# An antibody Fv against a Lachnospiraceae acetyltransferase

The surface this antibody covers on a GNAT family acetyltransferase from Lachnospiraceae bacterium has two parts: an N-terminal loop running into a short helix, and a neighboring patch where strands meet the C-terminal helix. All structures and effects of sequence changes described here are computed, not measured.

Target sequence: MIQTDMLHRPNLNYIKKERFTGSLNGLRYAIYKEVRDEEHTVLMACSYPEPFCFEKTPEEQKKYKEFEFSEEGLNEAINWLGSEE

Starting Fv: VH: DVQLQESGPSLVKPSQTLSLTCSVTGDSITNGFSSWIRKFPGNRLEYMGFVFYNGLTQYNPSLKSRISITRDTSKNQYYLDLNSVTTEDTATYYCANNGLAYWGQGTLVTVSA VL: DIVLTQSPATLSVTPGNSVSLSCRASQSVDNELHWYQQKSHESPRLLIKYATESISGIPSRFSGSGSGTDFTLSINSVETEDFGMYFCQQDDGAHPTFGGGTKLEIK

Folding the sequences together gives this model.
């Protein structure tokens, strides 16, 4: 579990502005803000295969899960991505 | 009392893969994440990437086609592989834990024909 | 990338005098700015975290200030063991970046 007092960590302030991306066990992942409507924002996590970036990967190859837009939701998203094999 | 120690070859030829090990004592690597950083001649520091306790990675885009950071929780170790090195990869390589709070002593790797 | 510009590049000081080291960020990093000391043949040592927060075991003569884009590391009454390199590091962007460093040397 990511601790909030670690110096460098995935940063929710960054995720508000940009998609955070990386790799896991030969897969790629993205974590990003999604606005559902005027007052409902969620944190999206997506795992997808190589070799293409998020935008170029066919939608049928992506796996998504929605989380609360919060530090707790970010931790849950990271744990969910780590459970993908 | 967390300690990190880098190990690996000090000399690598161009086009080969640079492979380093970070051995961690005093804490389990399942409690955090580890990063690799390098310092070039002239004191410029470059963050290379990290691996989370659960295996997730993120790499500096300038390196992502060449870099792999992995871990072995049974050995409490992290690993760096940097493919297709050139003389521009000559640097002192550090591993760091807890978000760059704890650094190893560093190991100089020279890339030379 | 967020560029951190440290100045001066070299600072010559007589022990006992006080100094200030500057770090400027190319965009706001809020308080996600950390300071490190690196002496010859040693690893970097964290001095100040989150712009102003002290670290256990670091002498109180080291202090940090600033937020946003302009940050300062102050050393009150420099001692001979303080000579070496000082780096700032930001943690707000896509990945960490470091400043080019300030060399603190005896004069």
């Amino acid at each position: 579990m990511i601790q909030t007092d670690m110096l460098h960590r995935p940063n929710l302030n960054y995720i508000k502005k940009e998609r955070f991306t990386g790799s896991l066990n030969g897969l790629r992942y993205a974590i990003y803000k999604e606005v559902r409507d005027e007052e409902h924002t969620v944190l999206m996590a997506c795992s997808y295969p190589e070799p293409f970036c998020f935008e170029k990967t066919p939608e049928e190859q992506k796996k998504y899960k929605e989380f609360e837009f919060s530090e707790e939701g970010l931790n849950e998203a990271i744990n969910w991505l780590g459970s993908e094999e | 009392d967390v300690q990190l120690q880098e190990s690996g070859p000090s000399l690598v030829k161009p086009s080969q893969t640079l492979s380093l090990t970070c051995s961690v004592t005093g804490d389990s690597i399942t409690n955090g994440f580890s990063s690799w950083i390098r310092k070039f001649p002239g004191n410029r520091l470059e963050y290379m990437g990290f691996v989370f306790y659960n295996g997730l990675t993120q790499y500096n885009p300038s390196l992502k086609s060449r870099i792999s950071i992995t871990r072995d929780t049974s050995k409490n170790q992290y690993y760096l592989d940097l493919n297709s090195v050139t003389t521009e990869d000559t640097a002192t390589y550090y591993c760091a834990n807890n978000g760059l709070a704890y650094w190893g002593q560093g190991t100089l790797v020279t890339v030379s024909a | 990338d967020i560029v951190l510009t440290q100045s001066p590049a070299t600072l010559s000081v007589t022990p006992g005098n006080s100094v200030s080291l500057s770090c400027r960020a190319s965009q706001s990093v809020d308080n996600e700015l950390h300071w490190y000391q690196q002496k010859s043949h040693e690893s970097p040592r964290l001095l100040i975290k989150y712009a102003t927060e002290s670290i256990s075991g670091i002498p109180s003569r080291f202090s940090g200030s600033g937020s946003g884009t302009d940050f300062t590391l102050s050393i009150n009454s420099v001692e001979t063991e303080d000579f070496g390199m000082y780096f700032c590091q930001q943690d707000d962007g896509a990945h960490p970046t470091f400043g080019g460093g300030t060399k603190l040397e005896i004069k």

Numbering is sequential along each chain. Antibody residues are labeled heavy-chain or light-chain, and the residues they contact are the target's.

In the starting model, target His8 sits between the variable domains, surrounded by heavy-chain Phe33, Tyr47 and Phe50 and light-chain Asp91 and Pro96. Target Leu7 lies against the light chain, while CDR-H2 covers the strands and C-terminal helix.

## CDR-H2 and the pocket around target Leu7

The first mutant combines heavy-chain Asn54 to Asp with light-chain His34 to Gln and Gly93 to Ser. The asparagine hydrogen-bonds to the target Ile78 backbone and touches Gly82, the histidine rests on Leu7, and the glycine grazes Tyr14. When these substitutions are introduced, the predicted complex is weaker than the starting one. No reliable pose emerges. Aspartate cannot donate a hydrogen bond as asparagine does, which may contribute.

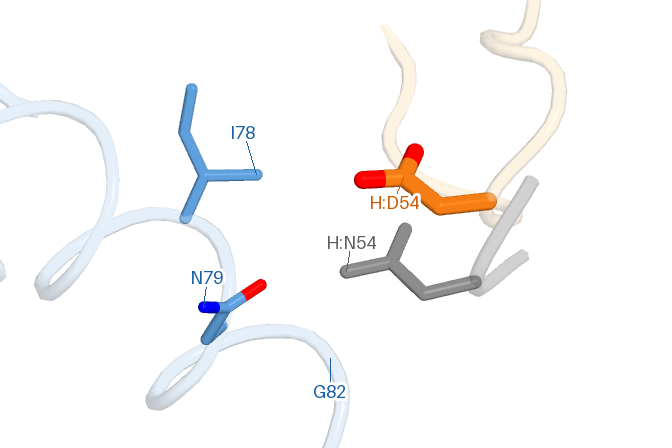
Heavy-chain Asn54 to Asp, with the old side chain gray, the new one orange, and target Ile78, Asn79 and Gly82 blue. Only one of the repeated predictions is pictured each time, with dashes for its possible hydrogen bonds; the description keeps to bonds found in a majority of the models.

Next comes heavy-chain Gln58 to His, where the glutamine lies against target Phe20. This sequence is predicted to bind about as tightly as the start. Histidine keeps that contact and adds a hydrogen bond to the Thr21 backbone, apparently worth little by itself. The starting design stays.

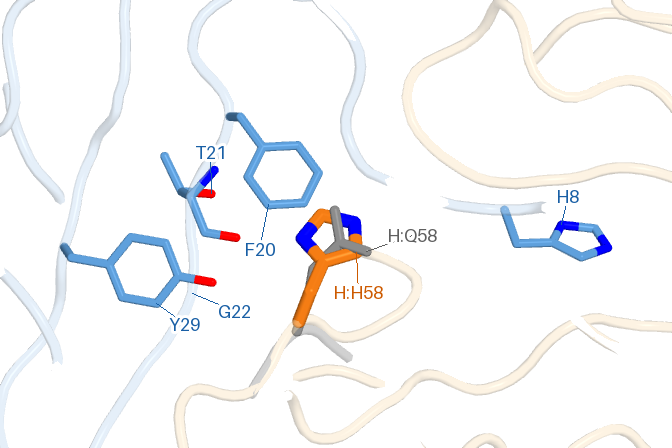
Heavy-chain Gln58 to His beside target Phe20 and Thr21.

Heavy-chain Gln58 to His is then paired with light-chain Tyr50 to Phe, whose original ring covers target Leu7. If both are introduced, the predicted verdict for binding is improvement, and both are carried forward. The histidine again bonds to Thr21, and the phenylalanine touches Asp5 as well as Leu7. Light-chain Asp30 gains a hydrogen bond to Asn13, and light-chain Glu32 a salt bridge to Arg9. Since the histidine alone is neutral, removing the hydroxyl probably helps, perhaps by letting the ring settle against the loop.

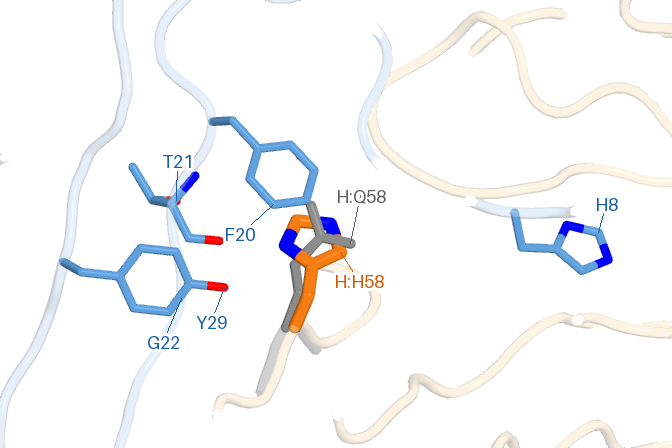
Heavy-chain Gln58 to His among target His8, Phe20, Thr21 and Tyr29.

The following mutant takes heavy-chain Asn54 to Tyr, heavy-chain Asn98 to Met and light-chain Phe50 to Leu. These residues respectively bond to target Ile78, brush Met6 and Leu7, and cover Asp5 and Leu7. In this variant, predicted recognition is poorer than in the best design so far. Tyrosine trades the Ile78 bond for contacts with Asn25, Asn79 and Gly82, while neither methionine nor leucine holds the target. Losing the ring over Leu7 is one plausible cost.

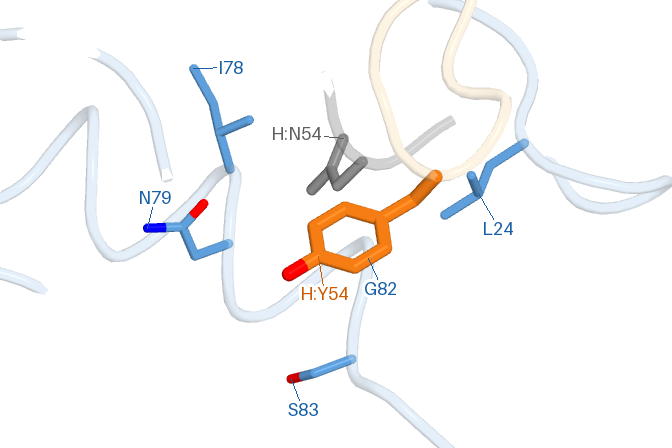
Heavy-chain Asn54 to Tyr near target Ile78, Asn79 and Gly82.

Within CDR-H2, heavy-chain Tyr53 to Lys, Asn54 to Ser and Leu56 to Phe come together. The tyrosine touches target Met1 and bonds to Asn79, the asparagine bonds to Ile78, and the leucine nestles among Leu24, Tyr29 and Leu81. Under these substitutions, computed affinity moves downward. The placement becomes uncertain, and the three effects cannot be separated.

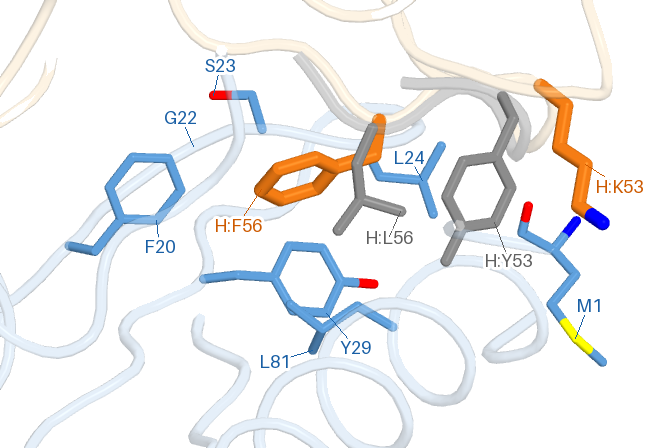
Heavy-chain Leu56 to Phe and Tyr53 to Lys with target Met1, Leu24, Tyr29 and Leu81.

Heavy-chain Gly55 to Ser and Leu56 to Pro accompany light-chain Phe50 to Ile and Asp91 to His. The heavy-chain pair lies by target Leu24, the phenylalanine covers Leu7, and the aspartate hydrogen-bonds to both backbone and side chain of His8. Honestly, this mutant looks like a large step backward in predicted binding. It has no dependable pose. Proline may distort CDR-H2, and histidine may disrupt the bonds holding target His8.

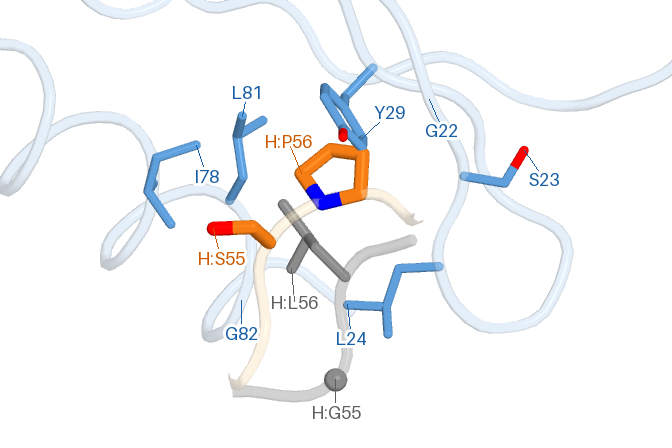
Heavy-chain Leu56 to Pro and Gly55 to Ser, laid onto the earlier design's pose, with target Leu24, Tyr29 and Leu81.

Heavy-chain Leu56 to Ile and light-chain Asp30 to Ser alter the residue against target Leu24, Tyr29 and Leu81 and the partner of Asn13. When they are introduced, the modelled complex is much weaker, with no well-defined arrangement. The hydrophobic patch may need leucine's particular shape, although every replacement of this leucine comes with other substitutions.

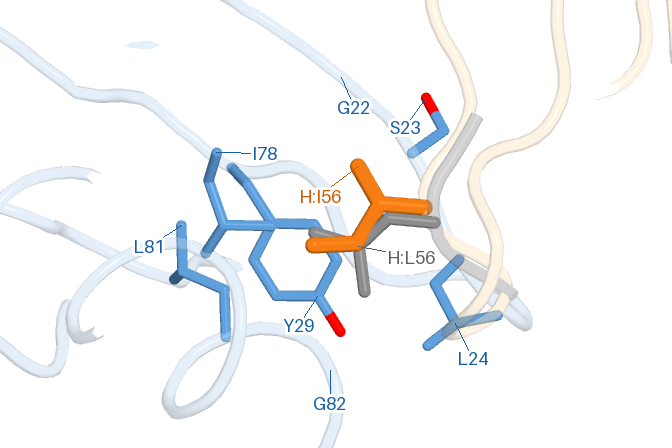
Heavy-chain Leu56 to Ile against target Leu24, Tyr29 and Leu81.

## The N-terminal loop and short helix

Heavy-chain Phe33 to Trp joins light-chain Glu32 to Tyr, Asp92 to Asn and Ala94 to Asp. The phenylalanine lies on target His8 and Arg9, the glutamate bonds to Arg9 and Asn11, the aspartate skims Asn11, Asn13 and Tyr14, and the alanine touches Tyr14. This sequence is predicted to bind more tightly, and all four are kept.

Tryptophan extends to target Ile2 and Met6 and hydrogen-bonds to the His8 backbone, which a phenyl ring cannot do. The new asparagine bonds to Asn11 and Asn13, and the new aspartate to Tyr14. Together these gains seem to outweigh the lost Arg9 salt bridge.

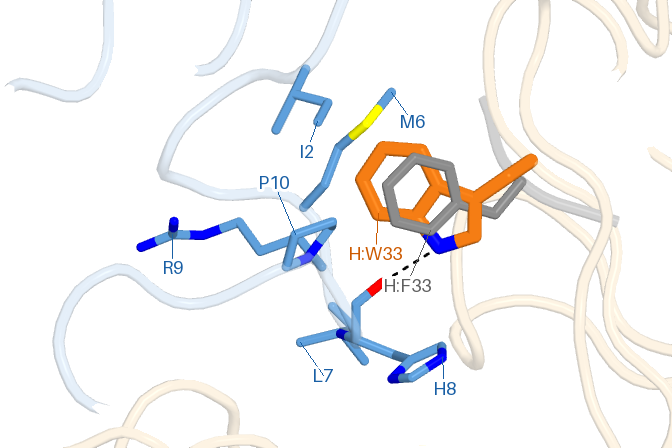
Heavy-chain Phe33 to Trp with target Ile2, Met6, His8 and Arg9.

Light-chain Tyr32 to Thr, Asp91 to Gln and Asp94 to Leu follow. The tyrosine only grazes the target, whereas the aspartates bond to the His8 backbone and Tyr14, respectively. With these introduced, the computed verdict is severe impairment. Threonine makes no lasting contact, glutamine bonds to the Met6 and Leu7 backbone instead, and leucine touches Tyr14 and Phe20 without hydrogen bonding. The aspartates' specific polar pairings may matter more than added packing.

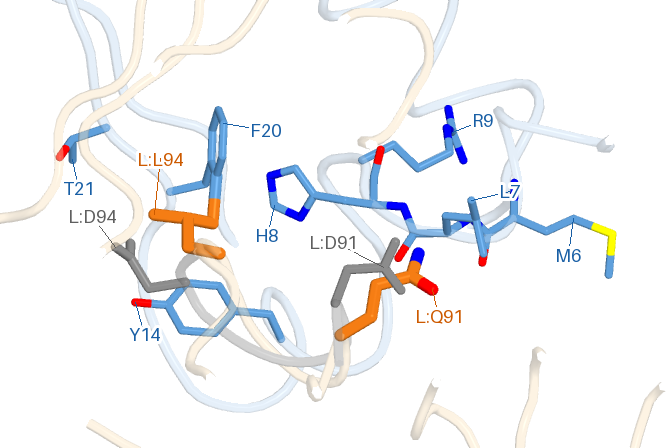
Light-chain Asp91 to Gln and Asp94 to Leu with target Leu7, His8, Tyr14 and Phe20.

## Around target Phe20 and Ile78

Heavy-chain His58 to Val changes only the residue that touches target Phe20 and bonds to Thr21. In this variant, predicted recognition is far poorer than in the best design so far, and the pose is unresolved. Glutamine manages here without the Thr21 bond, so the likelier problem is that short, branched valine fits poorly against the strand.

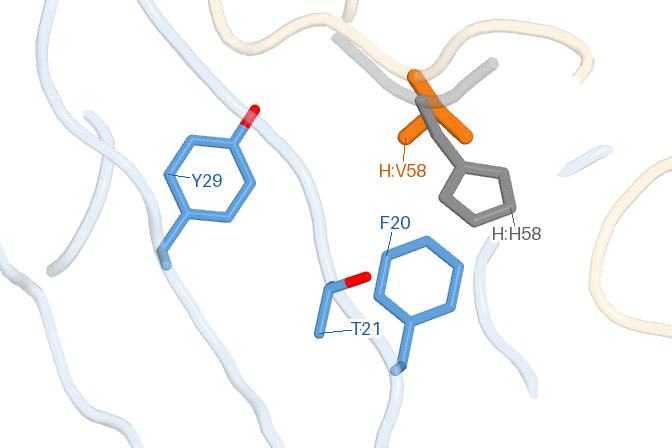
Heavy-chain His58 to Val beside target Phe20, Thr21 and Tyr29.

Heavy-chain Phe52 to Ile replaces a ring contacting target Ile2, Pro10 and Ile78. Under this substitution, predicted affinity moves upward, and isoleucine is retained. It makes only a glancing contact with Ile78, so the contacts do not explain the gain. A smaller residue might ease crowding near heavy-chain Trp33.

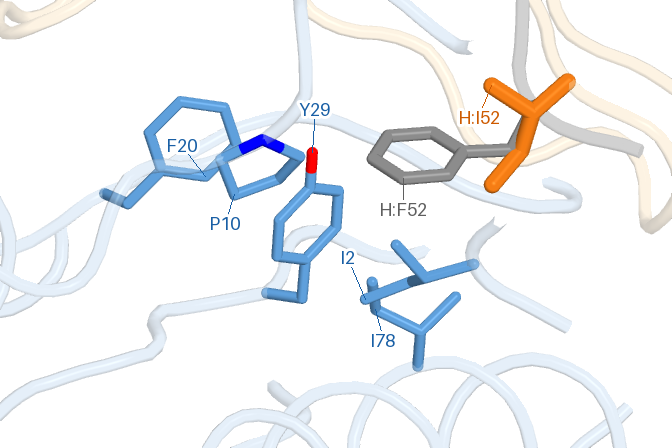
Heavy-chain Phe52 to Ile among target Ile2, Pro10 and Ile78.

## CDR-H3 and the margins of the site

Heavy-chain Thr30 to Ser and Ala101 to Leu come with light-chain Thr52 to Ser. Only the alanine reaches the target, brushing Leu7. Honestly, this mutant looks like a wash in the prediction, and it is set aside. The leucine skims Asp5, the serines stay clear, and light-chain Phe50 loses contact with Leu7.

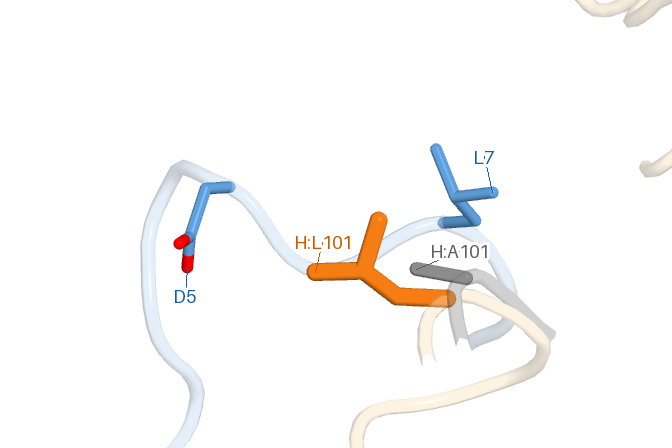
Heavy-chain Ala101 to Leu near target Asp5 and Leu7.

Heavy-chain Ser34 to Trp and light-chain Ile55 to Val change residues with no persistent target contact. When they are introduced, the predicted complex is essentially no different, and the pair is not adopted. Neither new side chain engages the target, though light-chain Asp91 now touches Leu7.

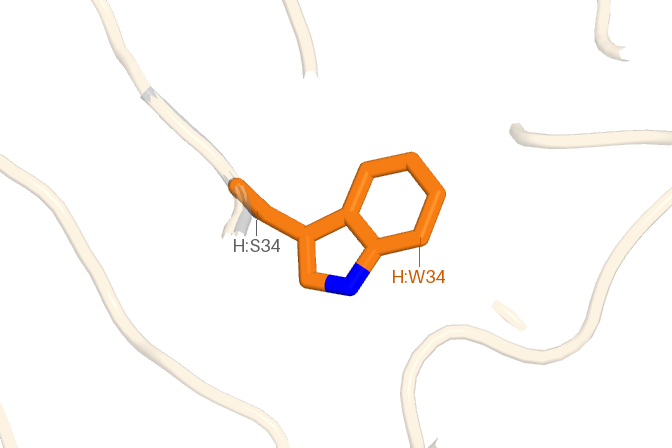
Heavy-chain Ser34 to Trp, with no target residue close enough to draw.

The next mutant carries heavy-chain Tyr53 to Ala, His58 to Asn, Asn98 to Glu and Leu100 to Phe. The tyrosine bonds to target Asn79, the histidine holds Phe20 and Thr21, the asparagine grazes Met6 and Leu7, and the leucine is out of contact. This sequence is expected to bind much more loosely. The new asparagine preserves histidine's contacts and phenylalanine reaches His8, but the Asn79 bond disappears, as does the bond from light-chain Asn92 to Asn11. Those losses, or crowding at target His8, could be responsible.

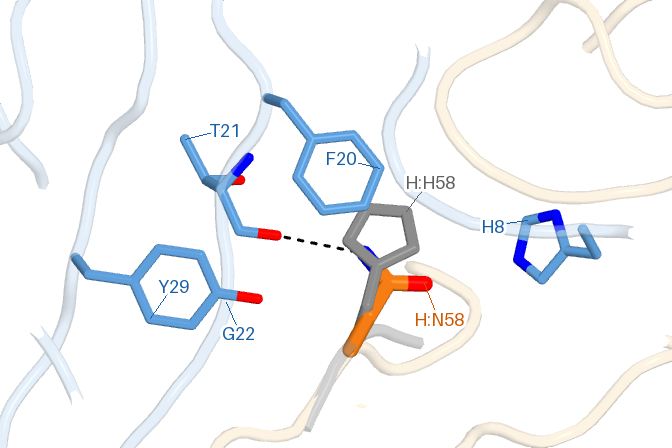
Heavy-chain His58 to Asn beside target Phe20 and Thr21.

Heavy-chain His58 to Arg, Gly99 to Glu and Ala101 to Tyr alter the partner of target Phe20 and two residues that lightly touch Leu7, the glycine also reaching His8. If these are introduced, the predicted verdict is severe impairment. No trustworthy pose remains, possibly because there is too little room for larger side chains beside the loop.

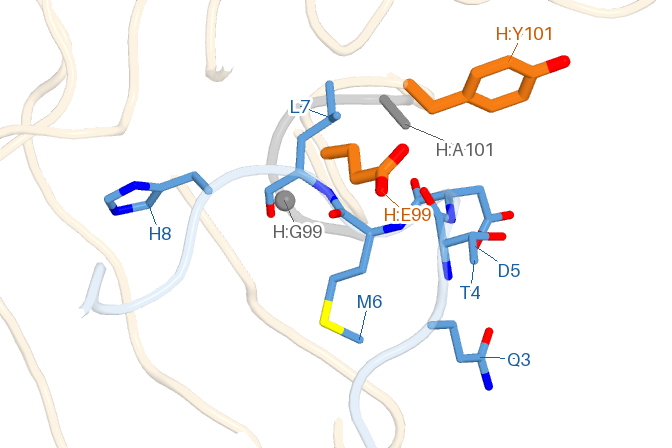
Heavy-chain Gly99 to Glu and Ala101 to Tyr, laid onto the earlier design's pose, with target Asp5, Met6, Leu7 and His8.

Heavy-chain Thr30 to Ser and Leu100 to Thr, with light-chain Ile55 to Val, involve no residue in steady contact with the target. In this variant, predicted recognition improves over the best design so far, and all three are carried forward. The new residues also stay clear, but light-chain Gln89 now bonds to His8, light-chain Tyr32 rests on Asn11, and heavy-chain Phe50 shifts from His8 to Pro10. The effect looks indirect. The threonine is the likeliest cause, since the other two appear in neutral mutants, but it is never tested alone.

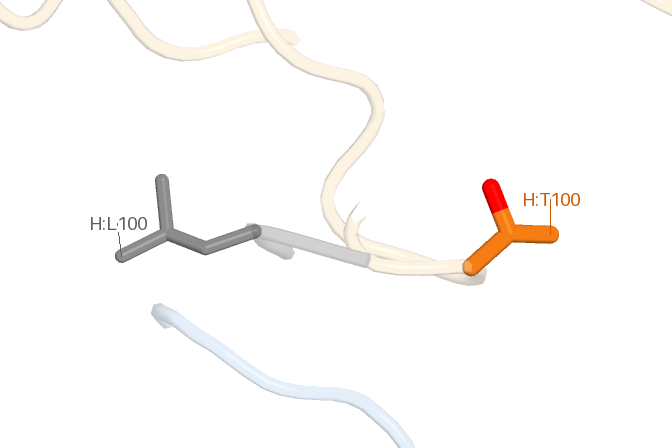
Heavy-chain Leu100 to Thr, with the old binder laid onto the new pose and no target residue close enough to draw.

## CDR-H1 and CDR-L3

Heavy-chain Trp33 to Tyr accompanies light-chain Asn31 to Ser, Phe50 to Tyr and Asp94 to Pro. The tryptophan bonds to the target His8 backbone, the asparagine has no target partner, the phenylalanine covers Asp5 and Leu7, and the aspartate bonds to Tyr14. Under these substitutions, computed affinity moves sharply downward. Packing largely survives and light-chain Tyr50 bonds to the Met6 backbone, but those His8 and Tyr14 bonds vanish, suggesting that packing cannot replace them.

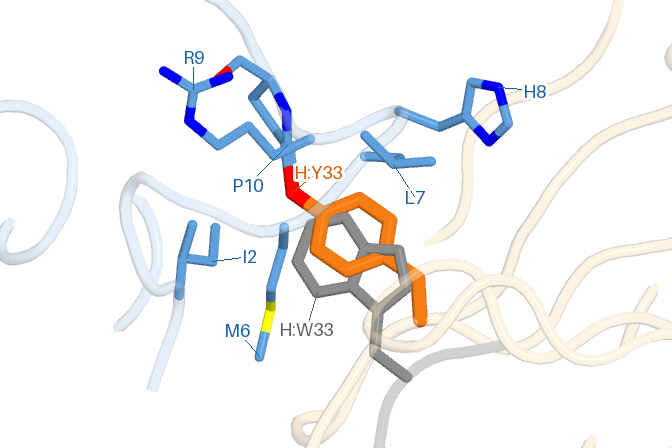
Heavy-chain Trp33 to Tyr with target Ile2, His8, Arg9 and Pro10.

Heavy-chain Gly32 to Asp, Trp33 to Phe and His58 to Asn are combined with light-chain Asn92 to Asp. The glycine is out of contact, while the others bond respectively to target His8, to Thr21, and to Asn11 and Asn13. Honestly, this mutant looks like a major setback for predicted binding. Heavy-chain Asn58 keeps the strand contacts, but phenylalanine loses the His8 bond, and light-chain Asp92 exchanges the Asn11 bond for a Lys17 salt bridge. Missing hydrogen bonds to the loop are again a plausible cause.

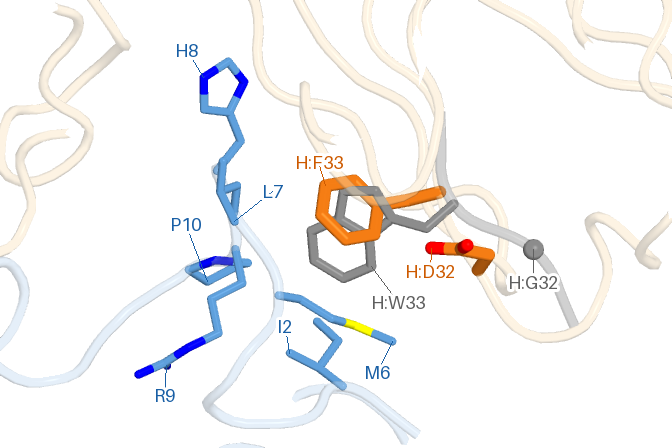
Heavy-chain Trp33 to Phe and Gly32 to Asp with target Met6, His8 and Arg9.

## The whole interface

The best design overall is the mutant that introduces heavy-chain Thr100, and it is predicted to bind far better than the start. Its accumulated substitutions give heavy-chain Ser30, Trp33, Ile52, His58 and Thr100, and light-chain Tyr32, Phe50, Val55, Asn92 and Asp94. Its interface is modelled with confidence.

Final Fv: VH: DVQLQESGPSLVKPSQTLSLTCSVTGDSISNGWSSWIRKFPGNRLEYMGFVIYNGLTHYNPSLKSRISITRDTSKNQYYLDLNSVTTEDTATYYCANNGTAYWGQGTLVTVSA VL: DIVLTQSPATLSVTPGNSVSLSCRASQSVDNYLHWYQQKSHESPRLLIKFATESVSGIPSRFSGSGSGTDFTLSINSVETEDFGMYFCQQDNGDHPTFGGGTKLEIK

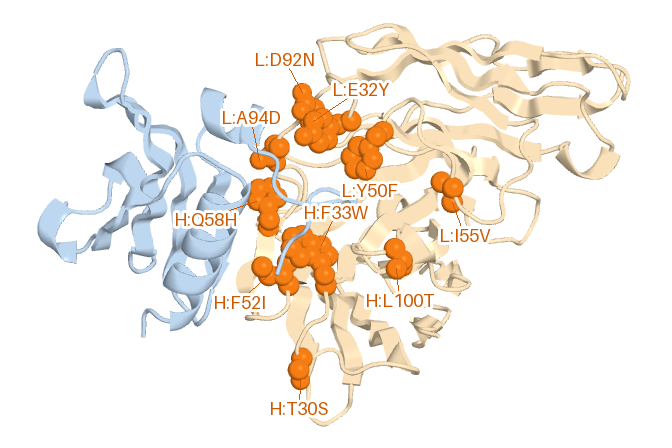
The final complex, with the target pale blue, the binder pale orange, and side chains that differ from the start as orange spheres.

The predictions favor a binder that hydrogen-bonds along the target's N-terminal loop and short helix: heavy-chain Trp33 and light-chain Asp91 to the His8 backbone, light-chain Asn92 to Asn11 and Asn13, and light-chain Asp94 to Tyr14. Target Leu7 appears best served by a nonpolar ring at light-chain position 50, alongside light-chain His34 and Leu46.

Across the strands and C-terminal helix, they favor heavy-chain Leu56 in the hydrophobic patch, hydrogen bonds from heavy-chain Tyr53, Asn54 and Thr57, and histidine or glutamine at heavy-chain position 58. Isoleucine is preferred to phenylalanine at heavy-chain position 52.

The clearest thing to avoid is valine at heavy-chain position 58. Less certainly, because the evidence comes from combined substitutions, the predictions also argue against replacing heavy-chain Leu56 or light-chain Asp91, placing aromatic or charged residues in CDR-H3 beside the target loop, and giving up hydrogen bonds to that loop for extra packing or a salt bridge.